# An antibody Fv against a barstar domain protein

The target is a bacterial barstar (barnase inhibitor) domain-containing protein.

Target, whose residues carry no prefix: MKDFYVGFEGEPEIRFVVNGVGVPEQVLRIWDGYFDAIVERIELESGQWTGLALPYHLHEGWYDGAPWKVPDLVHVLGQWRRIRTAGLSPQCLEVHAAVLELLNTAVECNAEVWISEE

Starting Fv, numbered sequentially along its heavy (H:) and light (L:) chains: VH: EVQLVESGGGLVQPGGSLRLSCVASGLNSNYYPSSWVRQAPGKGLEWVSAIKGFGAYAYYSDSVKGRFTISRDSSMNTLYLQMDSLRVEDTAVYFCARAGYFENEDVGSSPWNLAYWGQGTLVTVSS VL: QSVVTQPPSVSAAPGQKVTISCSGGSFNLDVMPLSWYQQLPGTAPKLLIYDYGYRPSGIPDRFSGSKSGTSATLDITGLQTGDEADYYCGTKKGLSGVYVFGGGTKLTVL

Structure prediction before any mutation:
Amino acid sequence: MKDFYVGFEGEPEIRFVVNGVGVPEQVLRIWDGYFDAIVERIELESGQWTGLALPYHLHEGWYDGAPWKVPDLVHVLGQWRRIRTAGLSPQCLEVHAAVLELLNTAVECNAEVWISEE
Amino acid sequence: EVQLVESGGGLVQPGGSLRLSCVASGLNSNYYPSSWVRQAPGKGLEWVSAIKGFGAYAYYSDSVKGRFTISRDSSMNTLYLQMDSLRVEDTAVYFCARAGYFENEDVGSSPWNLAYWGQGTLVTVSS
Amino acid sequence: QSVVTQPPSVSAAPGQKVTISCSGGSFNLDVMPLSWYQQLPGTAPKLLIYDYGYRPSGIPDRFSGSKSGTSATLDITGLQTGDEADYYCGTKKGLSGVYVFGGGTKLTVL
């Protein structure tokens, strides 16, 4: 388990979980503050929120009390990759890199990614 | 400064085994892939293997699949290549390499670059 | 065997420009990134270009990369004798976790 939540006990936690048939489970724990600082930078696509940005701004998906399956992993991978990183803290840069790697691996393994808030 | 140092090369007979090690220092993150790349004398680069997902996912070229095993220690600073059933064709300098996370024009790099390289360790498979 | 093809050699005089191609792949920046590597004689490879066209710190801007269709290119301008080396492209083999190098291109500076 990769952990960016240590020291933030009592605060919201975001989890990314990779799983699939014949695929080892991978869990990434992220303090909500790091996640928010990154995800709020996702830009509109053709005037609309897409991918991770839609549930984030509508406060839906993983905010609805159950794990949320990431749709269209290739699109979300590209979305995450193109997030502008200038001015992010070193910790947020580490989180951005870890999620990017997790998404790449899930595409490579043809696995699913689920996001939850704990 | 990032440094990668390979060790464990040597002379071995066909059918034998060797275990290569690569010790990393100066890295800020262990999230991106770690790879072995080899180069036979007078030949080009051949990618051998990579490990991802904090050791959960291993990938191999067809030429070594089933004979070589890549792994990392629990500290994530040492990369291993267990080489079994060695053949003369496995004779090469073996490099370890690590992907880097770069920012250029405010965008983080994809994890499939081999940004950091060791000096290589020679494996000779001969009767 | 490589899924991408490079010319085996190129040459040019100091001060000139060379272009090295890496062709035959299906290149997508998000899922099949491509990098260029320089290997000076007797040394380990060094990353020159990542993600088709970005330079890591310390690489001069006379090295540049680009892509078009099924081809990626490395351009070297203001050629110097110290650029004499072998140059490799590297990329993923499709969407899998398997990486491949091109066959390498020997650059000679005449």

All structures and effects here come from a prediction model, and real binding may differ.

## The heavy-chain loops along the Leu93–Cys109 helix

The first mutant is H:Pro33Ile/H:Tyr101Asp/H:Pro111Gln. H:Pro33 grazes Glu101, H:Tyr101 lies against Leu93 and Ala97 while hydrogen-bonding to His96, and H:Pro111 rests on Leu100 and Asn104. Predicted affinity falls sharply, and the starting design remains the current lead. No reliable complex emerges, perhaps because polar replacements suit this largely nonpolar surface poorly.

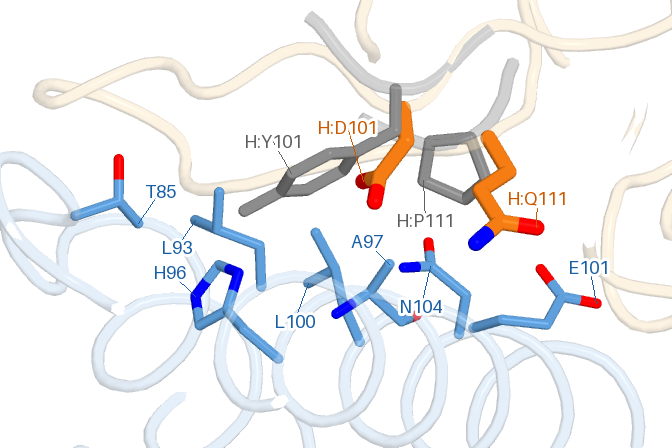
H:Pro111Gln/H:Tyr101Asp overlaid on the starting pose, with old side chains gray, new ones orange and target residues, including Leu93, His96 and Leu100, blue. Only one of the repeated predictions is pictured each time, with dashes for its possible hydrogen bonds; the discussion ignores those that don't recur across predictions.

H:Trp112Ser replaces a ring that presses against Glu108 and hydrogen-bonds to it. Predicted affinity rises, making this the current lead. Serine only brushes Asn104 and Glu108. Elsewhere, H:Tyr31 moves its hydrogen bond from Lys2 to the Glu94 backbone and gains Ala97, while H:Lys52 loses its salt bridge to Glu101. Removing bulk may let the loops settle better along the helix.

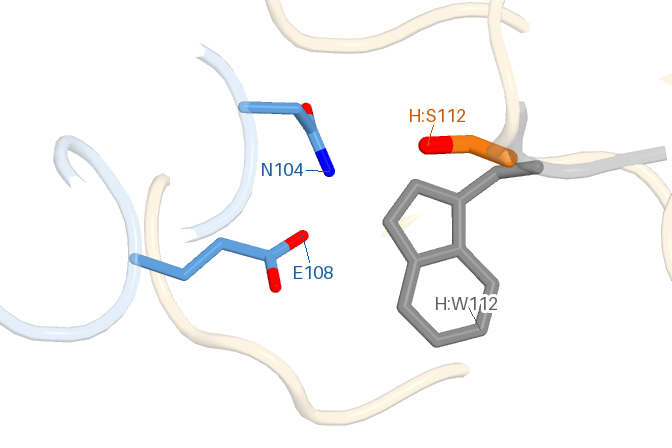
H:Trp112Ser beside Asn104 and Glu108.

In H:Tyr57Ile/H:Ser112Phe/L:Ser96Leu, the outgoing tyrosine touches Val23, Pro24, Gln26, Thr105 and Cys109 and hydrogen-bonds to the Pro24 backbone. Both serines skim Glu108. The mutant is dropped after a large fall in predicted affinity. H:Phe112 meets Asn104 and L:Leu96 stays peripheral, but H:Ile57 retains only Cys109. Losing tyrosine's broad ring and hydroxyl is a likely cost, although renewed bulk at H:112 may contribute.

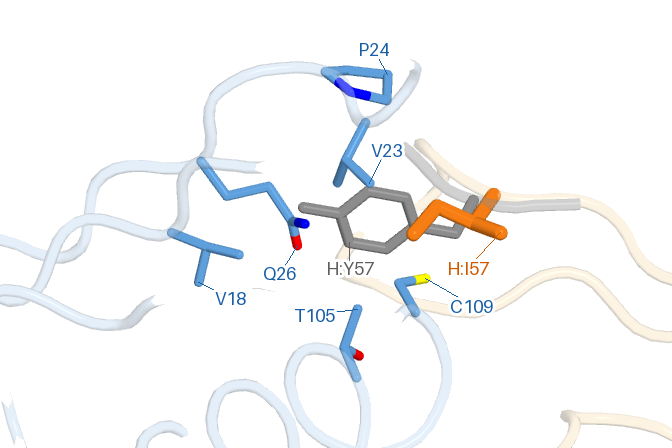
H:Tyr57Ile with Val23, Pro24, Gln26, Thr105 and Cys109.

H:Pro33Ile/H:Gly53Leu alters two neighbours of Glu101: the proline leans on it, and the glycine backbone hydrogen-bonds to it. Predicted affinity rises, and both mutations are kept. Those contacts survive, H:Leu53 reaches Gln26 and Leu102, and the H:Tyr32 backbone gains a bond to Glu101. Leucine plausibly fills space that glycine leaves empty, though either mutation could be responsible.

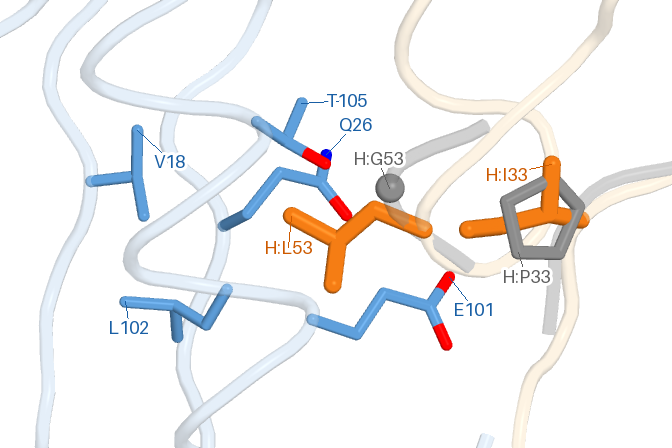
H:Gly53Leu/H:Pro33Ile near Gln26, Glu101 and Leu102.

## The tyrosines around Ala97

H:Tyr31Val/L:Ser96Arg changes a tyrosine now lying across Ala97 and Glu101, and a serine at the edge of Glu108. Predicted affinity falls steeply, so the current lead stands. The model cannot place this mutant confidently. Valine may be too short to cover the helix, but the arginine could also matter.

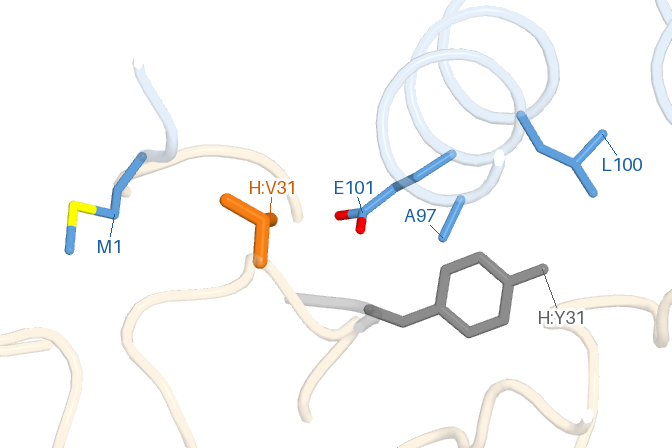
H:Tyr31Val overlaid on the earlier pose near Ala97, Leu100 and Glu101.

H:Tyr101His exchanges the ring that contacts Ala97 and hydrogen-bonds to His96. This mutation alone makes predicted affinity fall sharply, and it is discarded. There is no dependable pose to inspect, but the smaller, more polar histidine probably cannot reproduce tyrosine's reach and packing.

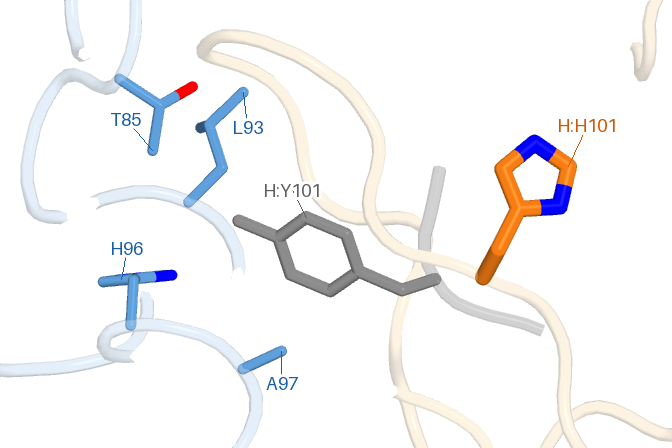
H:Tyr101His overlaid on the earlier pose near Leu93, His96 and Ala97.

H:Tyr31Ala/L:Leu29Gln removes the ring over Ala97 and Glu101 and replaces a leucine grazing Arg81. Predicted affinity falls far below that of the current lead. H:Ala31 has no stable contact, and L:Gln29 remains marginal. Backbone hydrogen bonds from H:Tyr32 and H:Leu53 to Glu101 disappear, as does one from H:Asp106 to Thr85, suggesting that the tyrosine helps seat several loops.

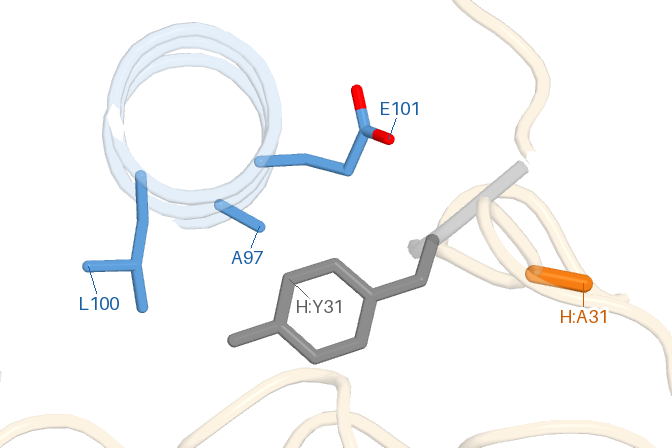
H:Tyr31Ala facing Ala97, Leu100 and Glu101.

H:Tyr31Lys/H:Glu103Thr replaces the same ring along with a glutamate that hydrogen-bonds to Thr85 and touches Leu93. Neither is kept, as predicted affinity falls heavily. The binding geometry is uncertain; lysine may lack the necessary flat surface, and threonine the necessary length.

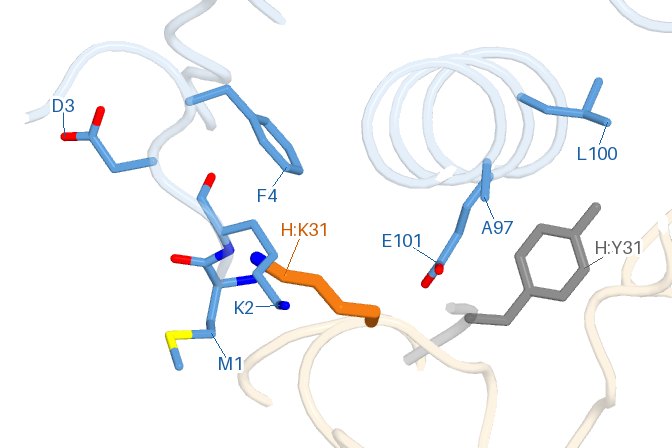
H:Tyr31Lys overlaid on the earlier pose near Lys2, Ala97 and Glu101.

## The helix ends and the Thr85 loop

H:Glu103Asp/L:Lys92Tyr shortens the side chain reaching Thr85 and Leu93 and replaces a lysine salt-bridged to Glu108. A steep fall in predicted affinity leaves the current lead in place. No trustworthy pose results. Tyrosine cannot preserve the charge pair, and aspartate may stop short of Thr85, so either could be costly.

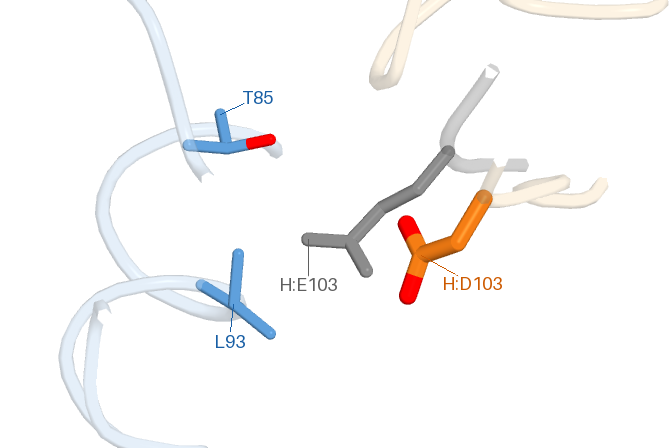
H:Glu103Asp overlaid on the earlier pose beside Thr85 and Leu93.

H:Asn30Phe/H:Tyr59Glu/L:Leu95Met changes three lightly engaged residues: the asparagine near Ala97 and Glu101, the tyrosine near Thr105, Glu108 and Cys109, and the leucine near Val107 and Glu108. Predicted affinity rises, and all three mutations join the current lead. H:Phe30 spreads over Leu93, Glu94 and Ala97, whereas H:Glu59 makes no lasting contact and L:Met95 only light ones. Added nonpolar coverage by phenylalanine is a plausible explanation, though no mutant isolates it.

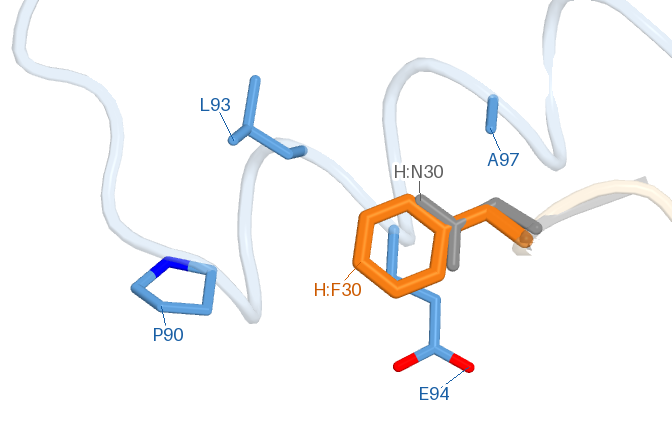
H:Asn30Phe with Pro90, Leu93, Glu94 and Ala97.

In H:Asp106Asn/H:Ser110Asn/L:Leu29Glu, the original aspartate holds Thr85 through backbone hydrogen bonds and rests on Ala86, while the other two residues brush Arg81. With a rise in predicted affinity, this becomes the current lead. H:Asn106 keeps the same contacts, H:Asn110 adds a faint touch on Asn104, and L:Glu29 still only grazes Arg81. These contacts do not explain the gain, although a glutamate near arginine could help electrostatically.

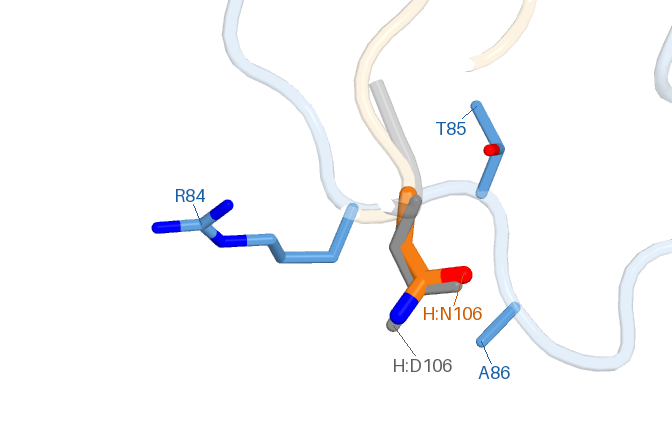
H:Asp106Asn beside Arg84, Thr85 and Ala86.

H:Tyr101Asn/H:Val107Thr/H:Pro111Glu replaces the tyrosine on Leu93, His96 and Ala97, a valine skirting Arg81 through Thr85, and the proline on Leu100 and Asn104. Predicted affinity falls greatly, and the mutant is set aside without a confident structure. As in the first mutant, trading these two rings for polar groups probably sacrifices packing along the helix.

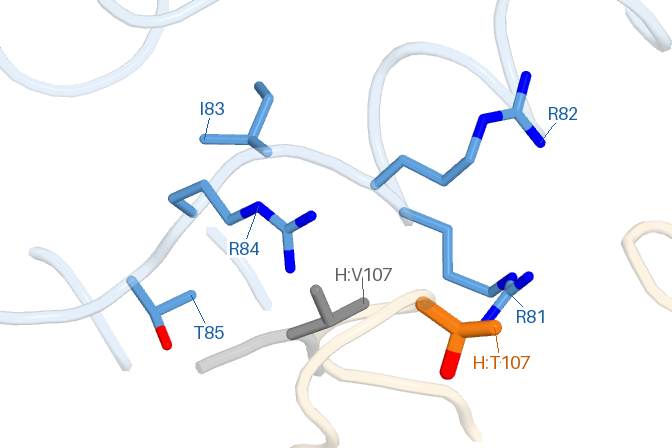
H:Val107Thr overlaid on the earlier pose along Arg81 through Thr85.

H:Glu103Tyr/H:Val107Ile/L:Ser96Arg enlarges the glutamate at Thr85 and Leu93, that same valine, and the serine bordering Glu108. The current lead is retained because predicted affinity falls sharply. H:Tyr103 lies against Arg84 and lacks the Thr85 bond, while the other replacements make only glancing contact. H:Tyr31 loses Ala97 and Glu101, and H:Tyr101 loses Leu93, so the extra bulk may shift the antibody on the helix.

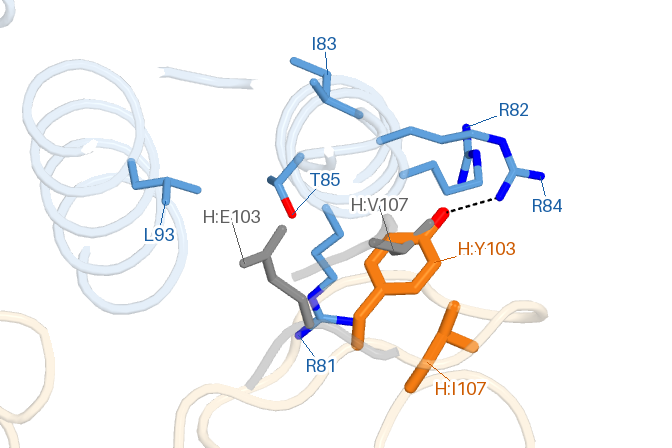
H:Glu103Tyr/H:Val107Ile near Arg81, Arg84, Thr85 and Leu93.

## CDR-H1 and the arginine patch

H:Phe30Tyr/H:Tyr32Lys/H:Glu105Tyr alters the ring over Leu93, Glu94 and Ala97, a tyrosine whose backbone bonds to Glu101, and a glutamate just reaching Arg84. Predicted affinity falls a long way, and none is carried forward. With no reliable pose, the cause is unclear: burying a new hydroxyl, losing a ring that supports the loop, or removing a charge near Arg84 could each hurt.

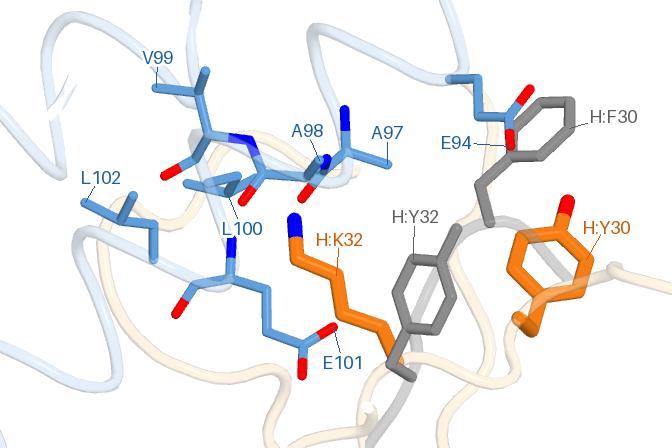
H:Tyr32Lys/H:Phe30Tyr overlaid on the earlier pose near Glu94, Ala97 and Glu101.

H:Ser109Arg/L:Asp30Arg replaces a serine grazing Leu100 and an aspartate that touches Gly78 and forms salt bridges with Arg81 and Arg82. The fall in predicted affinity is large, and the current lead stays. The model finds no convincing arrangement. Reversing the charge at L:30 probably turns attraction into repulsion, and H:Arg109 may add crowding.

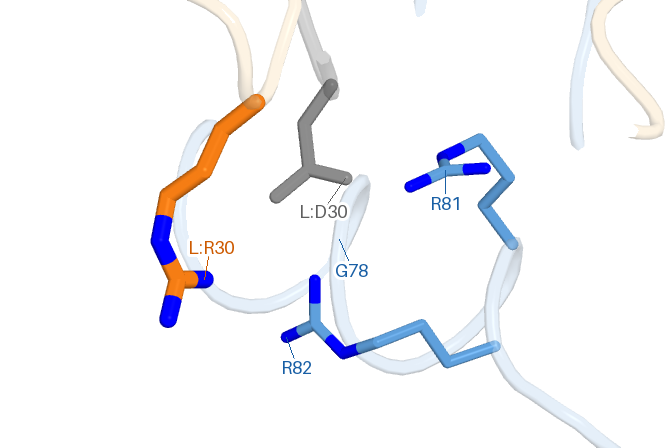
L:Asp30Arg overlaid on the earlier pose beside Gly78, Arg81 and Arg82.

H:Tyr31Asn/H:Ile33Ser shrinks the tyrosine on Ala97 and Glu101 and the isoleucine that holds Glu101 through packing and a backbone bond. Predicted affinity falls, though less than in the other H:Tyr31 mutants, and the pair is rejected. Both new residues merely skim Glu101. H:Tyr32 loses its backbone bond but settles against Ala97 and Glu101, perhaps partly compensating, while H:Phe54 leaves Gln26 and Val27.

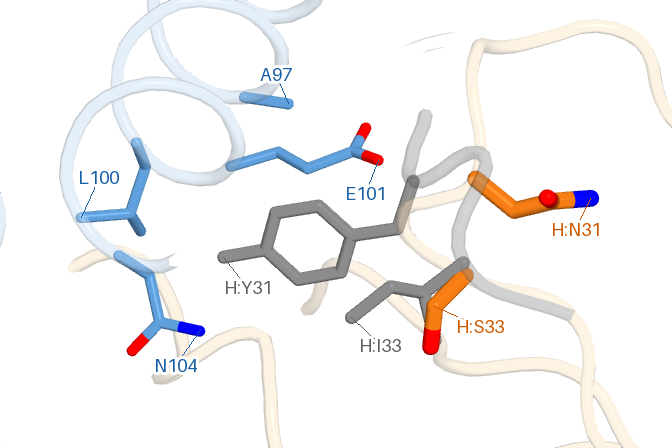
H:Tyr31Asn/H:Ile33Ser with Ala97, Leu100, Glu101 and Asn104.

## The whole interface

The best design, with predicted affinity far above the start, carries H:Asn30Phe/H:Pro33Ile/H:Gly53Leu/H:Tyr59Glu/H:Asp106Asn/H:Ser110Asn/H:Trp112Ser and L:Leu29Glu/L:Leu95Met.

Its sequence: VH: EVQLVESGGGLVQPGGSLRLSCVASGLNSFYYISSWVRQAPGKGLEWVSAIKLFGAYAEYSDSVKGRFTISRDSSMNTLYLQMDSLRVEDTAVYFCARAGYFENENVGSNPSNLAYWGQGTLVTVSS VL: QSVVTQPPSVSAAPGQKVTISCSGGSFNEDVMPLSWYQQLPGTAPKLLIYDYGYRPSGIPDRFSGSKSGTSATLDITGLQTGDEADYYCGTKKGMSGVYVFGGGTKLTVL

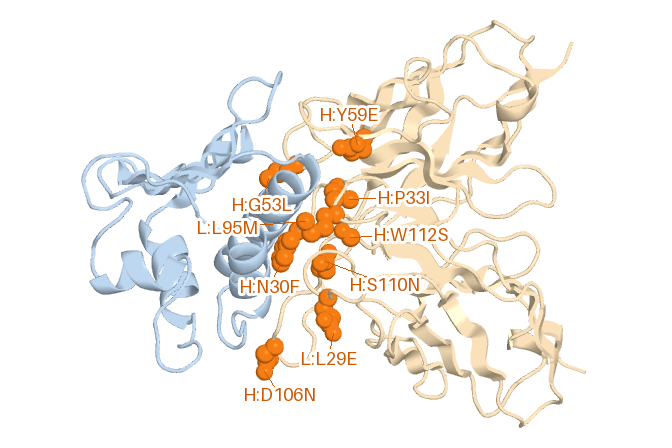
The final complex, with the target pale blue, the binder pale orange and side chains that differ from the start as orange spheres.

The predictions favor aromatic cover of the helix around Leu93 and Ala97, supplied by H:Phe30, H:Tyr31 and H:Tyr101, with H:Pro111 on Leu100. Glu101 is held by backbone bonds from H:Tyr32, H:Ile33 and H:Leu53, the latter two adding aliphatic packing. The rings of H:Phe54 and H:Tyr57 cover the neighbouring strands at Val18 and Gln26.

Around this core, they favor matched polar partners: L:Asp30 for Arg81 and Arg82, H:Lys52 and L:Lys92 for Glu108, and H:Glu103 and the H:106 backbone for Thr85.

Only the preferences for serine over tryptophan at H:112 and tyrosine over histidine at H:101 rest on single mutations. More tentatively, the combined mutants argue against removing the rings at H:31 and H:57, putting polar side chains at H:111, replacing H:Glu103, or breaking the light chain's salt bridges.